# Designing a minibinder for a RelE/StbE toxin

The target is a bacterial RelE/StbE replicon stabilization toxin.

Target sequence: MPYKLLYSETSMKQIRKLHPQIKPVVKSKIEKLQETPFDGKGLEKELAGFQSMRAKRFRIIYKIRGNDQTVEIHDVGHRKDIYELFKDAIAK

Starting binder: MSVEEKRLGYYDLAKELAKRIINGELSEEAKKEGLEIMLKVIKAGTDEEVSEMYDRMKEFIEKNQ

The predicted pose of the binder on its target:
């Protein structure tokens, strides 16, 4: 069975706000994660366990939950993700 | 809040925690506490750990508004 998709409140709001030309591309990438959840790039260090997938200029930040075959969609944005924020917080 | 709701909100709270450290006028003590919490956030895997870390992040953010 394909992986189940769960969306954070933030990611739902971000997807709703996407430009009509971009939204189908992002949704298609997210839907493909149900079949191939490991296609993304694993984040390193402090964020081990999260995955990143590009859709045009946007990054989809998600987590794979293997025990119940769930993909948690956490962030869809083209600016700082949590990894960059952590790096900035540590550097400050 | 259920653990599932906490898992879905976890990333958002972690982002807010990081932003408070970067943008807030925090004492060095508060900044060290915030960074310590951030290090534990990514280690949380079990329901108990996620619930504990979610609550700690929320409490820190509220304390340092």
């Amino acid at each position: 069975m394909p992986y189940k998709l769960l969306y954070s409140e933030t990611s739902m709001k971000q997807i709703r706000k996407l430009h009509p030309q971009i939204k189908p591309v992002v949704k298609s990438k997210i839907e493909k994660l149900q079949e191939t959840p490991f296609d993304g790039k694993g984040l390193e260090k402090e964020l081990a366990g999260f995955q990143s997938m590009r859709a045009k200029r946007f990054r989809i930040i998600y987590k794979i939950r293997g025990n119940d075959q769930t993909v948690e969609i956490h962030d869809v944005g083209h600016r700082k993700d949590i990894y960059e924020l952590f790096k900035d917080a540590i550097a400050k | 809040m259920s653990v599932e709701e906490k898992r879905l909100g976890y990333y958002d709270l972690a982002k807010e925690l990081a932003k408070r450290i970067i943008n807030g006028e925090l004492s060095e003590e508060a900044k060290k506490e915030g960074l310590e919490i951030m290090l534990k956030v990514i280690k949380a895997g079990t329901d108990e750990e996620v619930s504990e870390m979610y609550d700690r992040m929320k409490e820190f953010i509220e304390k340092n508004q």

Every structure and binding outcome here comes from computation, not experiment.

## The binder's first two helices

The first mutant is Lys15Gln/Ala18Ser, in helix 1. The starting binder has no reliable placement on the target, so neither residue has known partners. Predicted binding is reduced. The mutant cannot be placed either, leaving the loss unexplained.

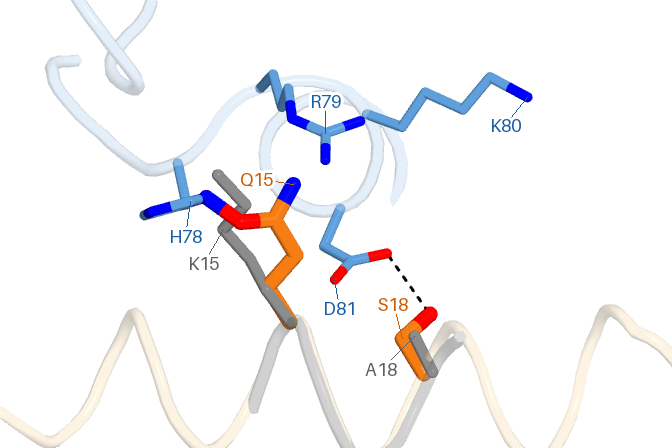
Lys15Gln/Ala18Ser near target His78, Arg79, Lys80 and Asp81, with the old binder overlaid on the new pose (old side chains gray, new orange, target blue). Each close-up shows one of several predicted models, with close polar atoms joined by dashes; only those that persist from model to model count as bonds in the text.

Met38Ile changes helix 2 of the same starting binder. Computed binding goes up, and this becomes the parent sequence, the best design so far and the basis for further changes. The binder now has a defined pose, although Ile38 makes no consistent target contact. Its stiffer, branched side chain may help indirectly.

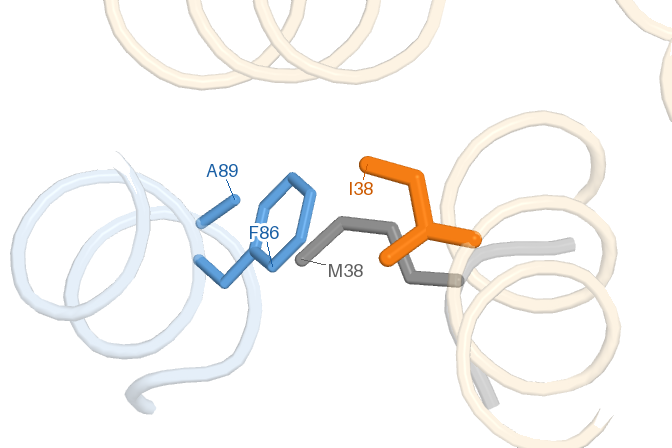
Met38Ile with target Phe86 and Ala89.

## Helix 1 and the target's strands

Arg7Thr replaces an arginine that lies against target Arg65, despite their shared positive charge. The predicted loss is large. No dependable pose remains, suggesting that arginine's reach or charge is worth more than the repulsion costs.

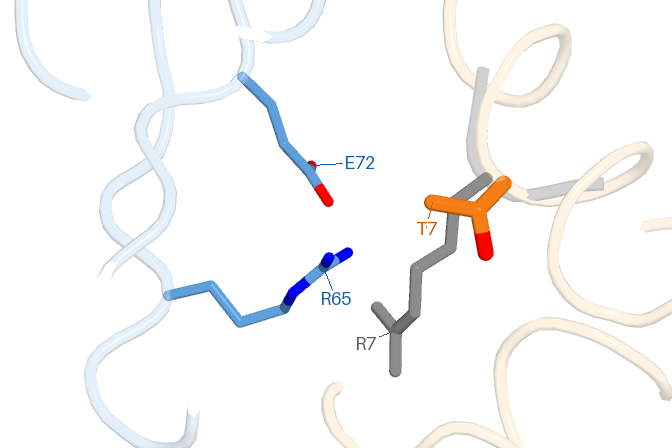
Arg7Thr overlaid on the parent's pose, with target Arg65 and Glu72.

Leu8Gln/Ala14Trp alters a leucine touching target Leu6 and an alanine touching target Phe86. Computed binding falls sharply, and the binder loses its defined position. Either a polar group in a hydrophobic contact or an oversized ring could be responsible.

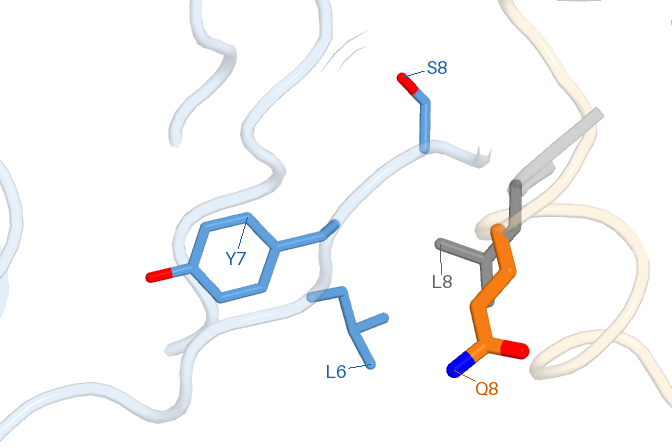
Leu8Gln with target Leu6, Tyr7 and Ser8.

Gly9Ile adds a side chain where there is no stable target contact. The mutant comes out ahead in the prediction and is kept. Ile9 also lacks a partner, but binder Arg7 now rests against target Glu72, and binder Glu4 switches its salt bridge from target Arg65 to Lys4, while nearing target Asp68. Replacing a flexible glycine probably steadies the helix.

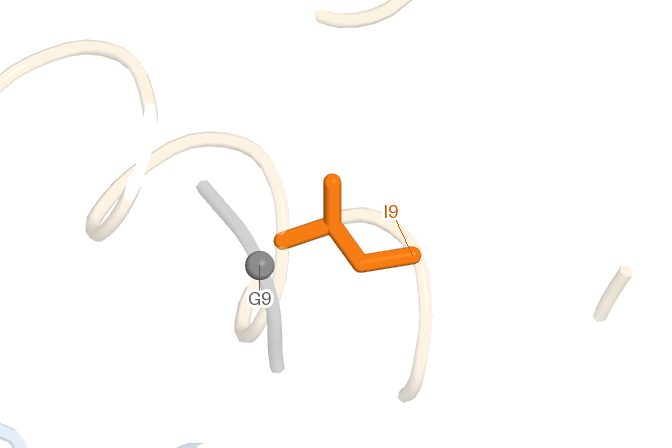
Gly9Ile, with no target residue close enough to draw.

Arg7Ala removes the side chain that now touches target Arg65 and forms a salt bridge with target Glu72. Predicted binding is greatly reduced. As with threonine, the pose becomes uncertain, plausibly because neither short, neutral residue can replace arginine's packing and charge.

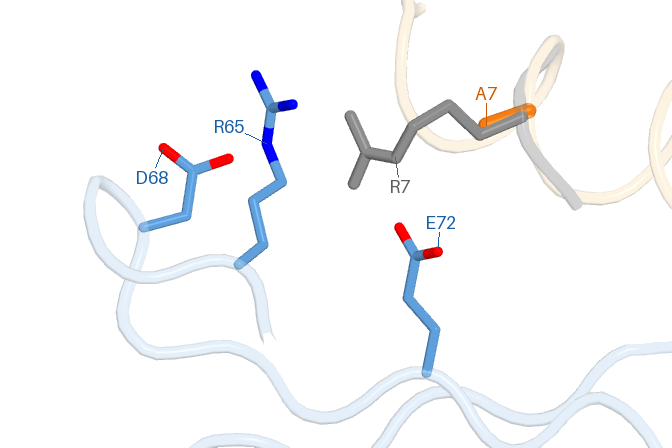
Arg7Ala overlaid on the parent's pose, with target Arg65, Asp68 and Glu72.

## Around target Phe50 and Phe86

In Leu13Tyr/Ile42Leu, the old Leu13 has no regular partner, while Ile42 touches target Leu47, Phe50 and Phe86 and makes a backbone hydrogen bond to target Lys63. Predicted binding is essentially unchanged, and the parent sequence stays. Tyr13 finds no partner. Leu42 keeps the hydrophobic contacts and adds target Glu46, but loses the hydrogen bond. The two changes may be neutral or may cancel.

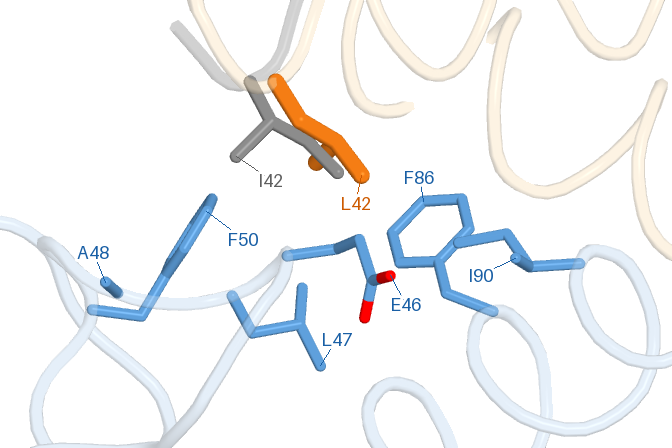
Ile42Leu with target Glu46, Leu47, Phe50 and Phe86.

Ile38Phe enlarges a residue that by now sits against target Phe86. The mutant falls far behind in the prediction and has no reliable pose. Aromatic rings can pair well, but there may be too little room here.

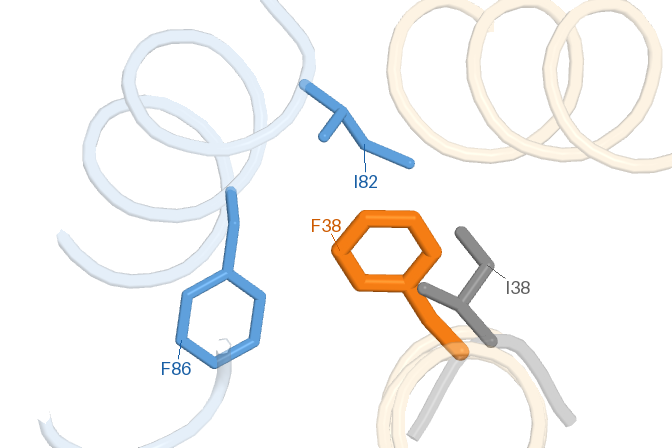
Ile38Phe with target Ile82 and Phe86.

Tyr11Lys replaces a tyrosine that contacts target Phe50, Lys63, His74, Ile82 and Phe86, and hydrogen-bonds to that lysine. Computed binding drops steeply, and the binder can no longer be placed. Lysine probably cannot fill the ring's space, and it would bring positive charge close to target Lys63.

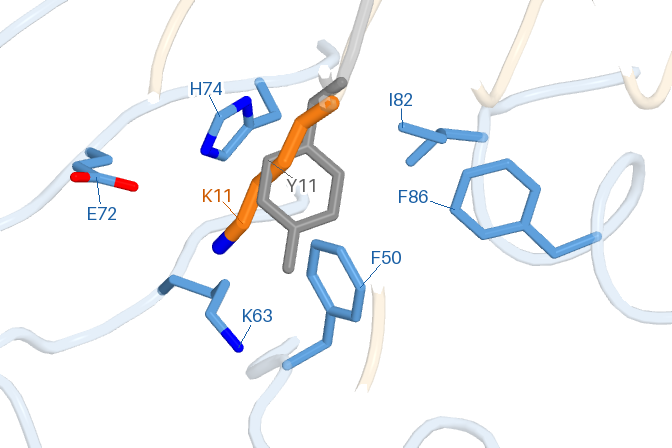
Tyr11Lys overlaid on the parent's pose, with target Phe50, Lys63, His74 and Phe86.

## The target's first and last helices

Ile22Phe alters a residue that touches target Leu85, Asp88 and Ala89, with a backbone hydrogen bond to target Lys92. The result is a predicted loss. Phe22 retains the hydrogen bond and the Asp88 contact but loses both hydrophobic partners, so the flat ring seems to fit this helix surface less well.

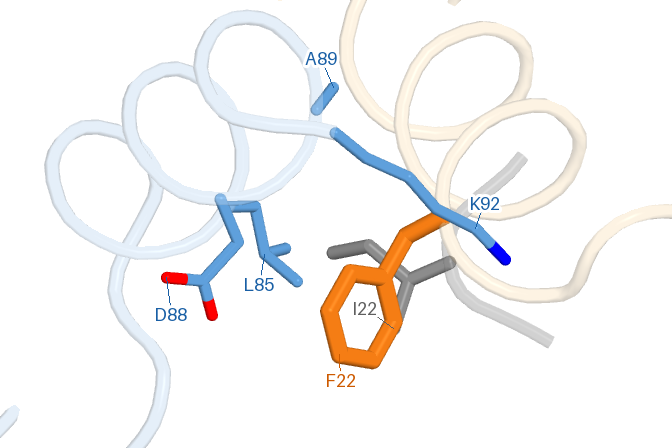
Ile22Phe with target Leu85, Asp88, Ala89 and Lys92.

Asp12Lys reverses a charge near target Glu9, where the aspartate hydrogen-bonds to the backbone and side chain of target Thr10. Predicted binding is much reduced, with no settled pose. Lysine might attract the glutamate, but its side chain cannot accept hydrogen bonds, which appear to matter more.

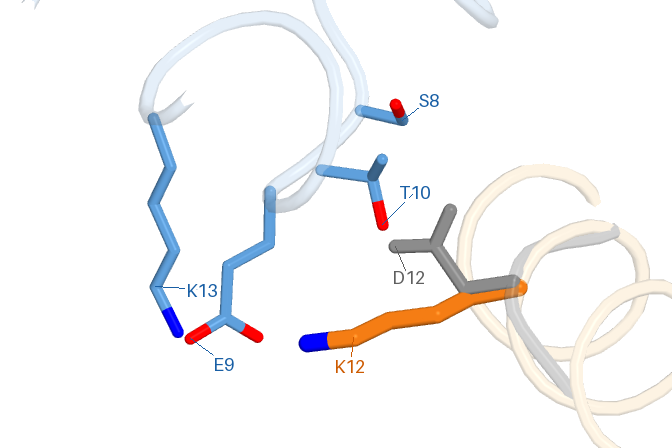
Asp12Lys overlaid on the parent's pose, with target Ser8, Glu9, Thr10 and Lys13.

Leu35Phe changes a helix 2 residue resting on target Ala89. Computed binding goes down. The ring meets target Ile90 and Lys92 instead, and its bulk may keep the helices from sitting snugly together.

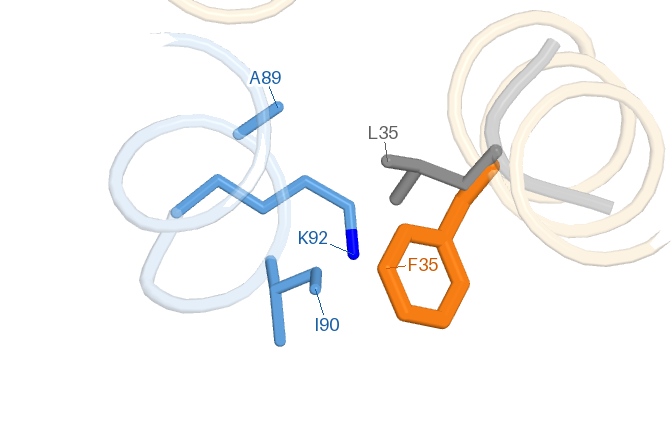
Leu35Phe with target Ala89, Ile90 and Lys92.

Ala18Met/Ile21Leu replaces an alanine against target Leu85 and Phe86 and an isoleucine against target Ala89. A large predicted loss follows, and the placement becomes uncertain. Crowding by methionine is a likely cause, though the two changes cannot be separated.

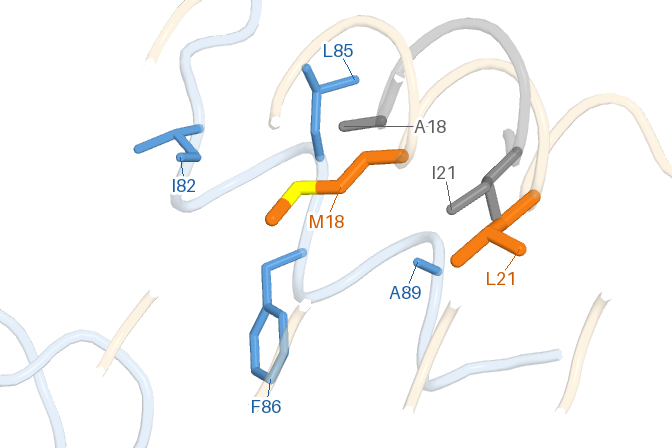
Ala18Met/Ile21Leu with target Ile82, Leu85, Phe86 and Ala89.

Leu35Ile/Ile42Leu swaps isomers at two sites: Leu35 touches target Ala89, and Ile42 touches target Leu47, Phe50 and Phe86. Predicted binding is greatly improved, and both changes enter the parent sequence. Ile35 now meets target Lys92, while Leu42 again adds target Glu46 and gives up the backbone hydrogen bond to target Lys63. Binder Ile21 reaches target Lys92 and binder Ile38 reaches target Ile90, though some contacts early in helix 1 are lost. New branching at constant size may seat helix 2 better, but neither change is tested alone.

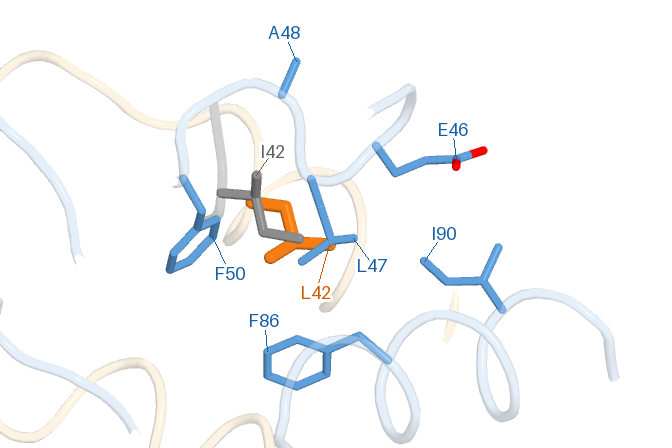
Ile42Leu with target Glu46, Leu47, Phe50, Phe86 and Ile90.

## Charges on the target's strands

Glu4Ala/Gly45Glu removes a glutamate lying against target Leu6 and adds one at a loop position with no lasting contact. There is a predicted gain, and both are carried forward. Ala4 touches target Glu72, and Glu45 forms a salt bridge with target Lys63. Binder Arg7 shifts its packing from target Arg65 to Lys63, and binder Val3 takes up the contact with Arg65. The benefit could come from the new salt bridge, from less negative charge near target Glu72, or from both.

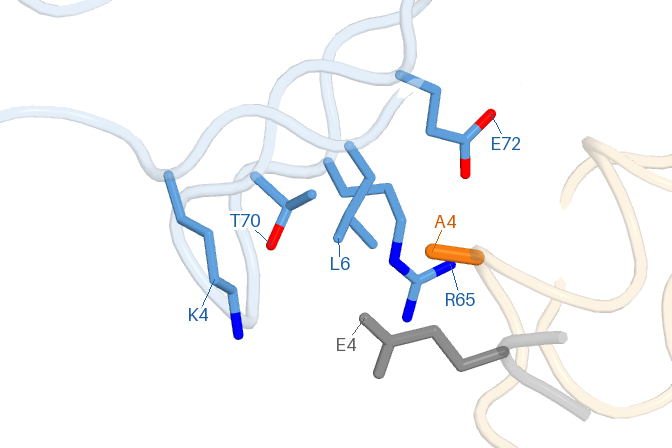
Glu4Ala with target Lys4, Leu6, Arg65, Thr70 and Glu72.

## Helix 1 behind the contact face

Leu13Tyr now appears alone, at a position still without a steady partner. It comes out behind in the prediction. Tyr13 gains no contact itself, but others rearrange: binder Glu45 loses its salt bridge and binder Tyr11 loses a hydrogen bond to target Asp75, while binder Lys19 gains target Leu85. The effect looks indirect, and a similar cost may have masked a benefit of Ile42Leu in their earlier pairing.

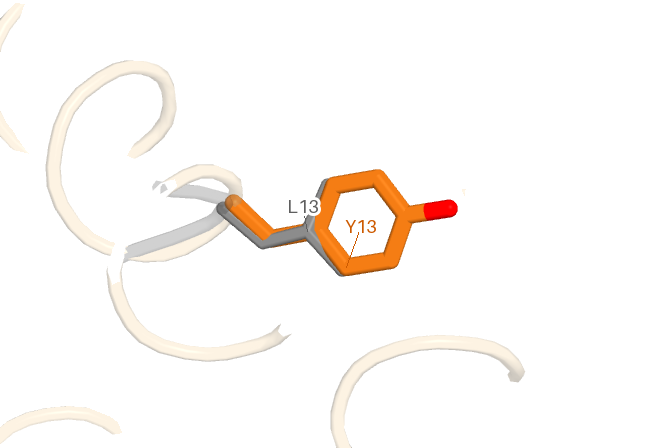
Leu13Tyr, with no target residue within drawing range.

Tyr10Ala trims another residue with no persistent target contact. Computed binding goes up, and the change is kept. Ala10 stays off the target too, but binder Asp12 gains a hydrogen bond to the backbone of target Glu9. Alanine's preference for helices may help position that neighbor.

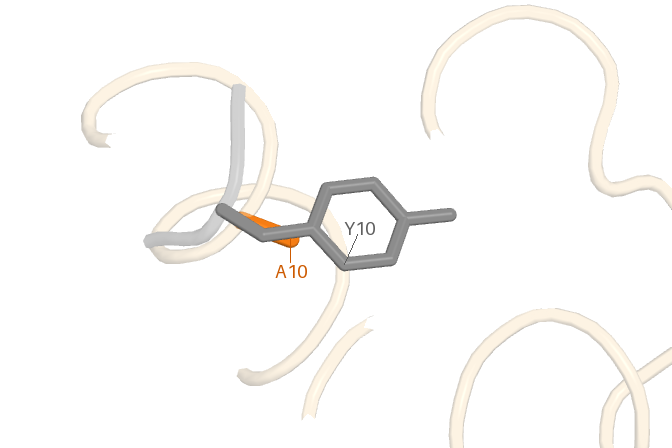
Tyr10Ala, with no target residue near enough to show.

## What this target wants from a binder

The best design carries Glu4Ala/Gly9Ile/Tyr10Ala/Leu35Ile/Met38Ile/Ile42Leu/Gly45Glu. It is far ahead of the start in predicted binding and has a confidently modelled interface.

Final sequence: MSVAEKRLIAYDLAKELAKRIINGELSEEAKKEGIEIILKVLKAETDEEVSEMYDRMKEFIEKNQ

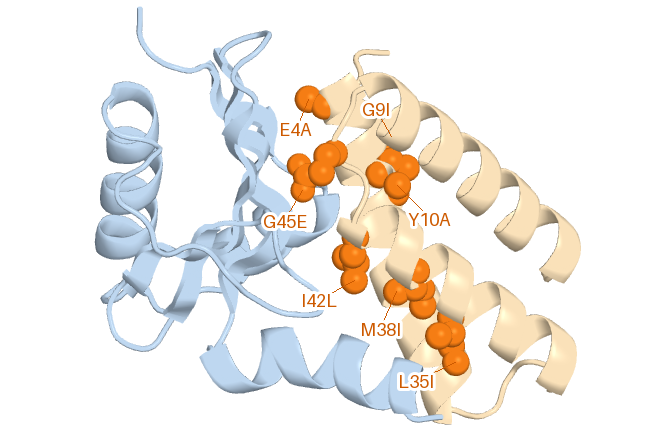
The final complex, with the target pale blue, the binder pale orange and side chains that differ from the start as orange spheres.

The predictions favor a hydrophobic center around target Phe86. The binder supplies aromatic Tyr11, small Ala18 and aliphatic Ile38 and Leu42. Binder Ile21, Ile22, Ile35 and Leu39 extend this surface toward target Ala89 and Ile90.

Around that center, they favor matched polar groups: binder Arg7 with target Glu72, binder Asp12 with target Thr10 and the adjacent backbone, and binder Glu45 with target Lys63. The final model also pairs binder Lys15 with target Asp75 and binder Asp47 with target Arg65. Away from the contact face, binder Ile9 and Ala10 are preferred to the original glycine and tyrosine.

In the binder, the predictions disfavor phenylalanine at 22, 35 or 38, tyrosine at 13, a short neutral residue at 7, and lysine at 11 or 12. Paired changes involving Leu8 and Ala14, Lys15 and Ala18, or Ala18 and Ile21 also lower computed binding, though the individual roles are unresolved. Before removing a residue because it sits near a like charge, check what else it does: the predictions favor keeping both Arg7 and Asp12 despite such neighbors.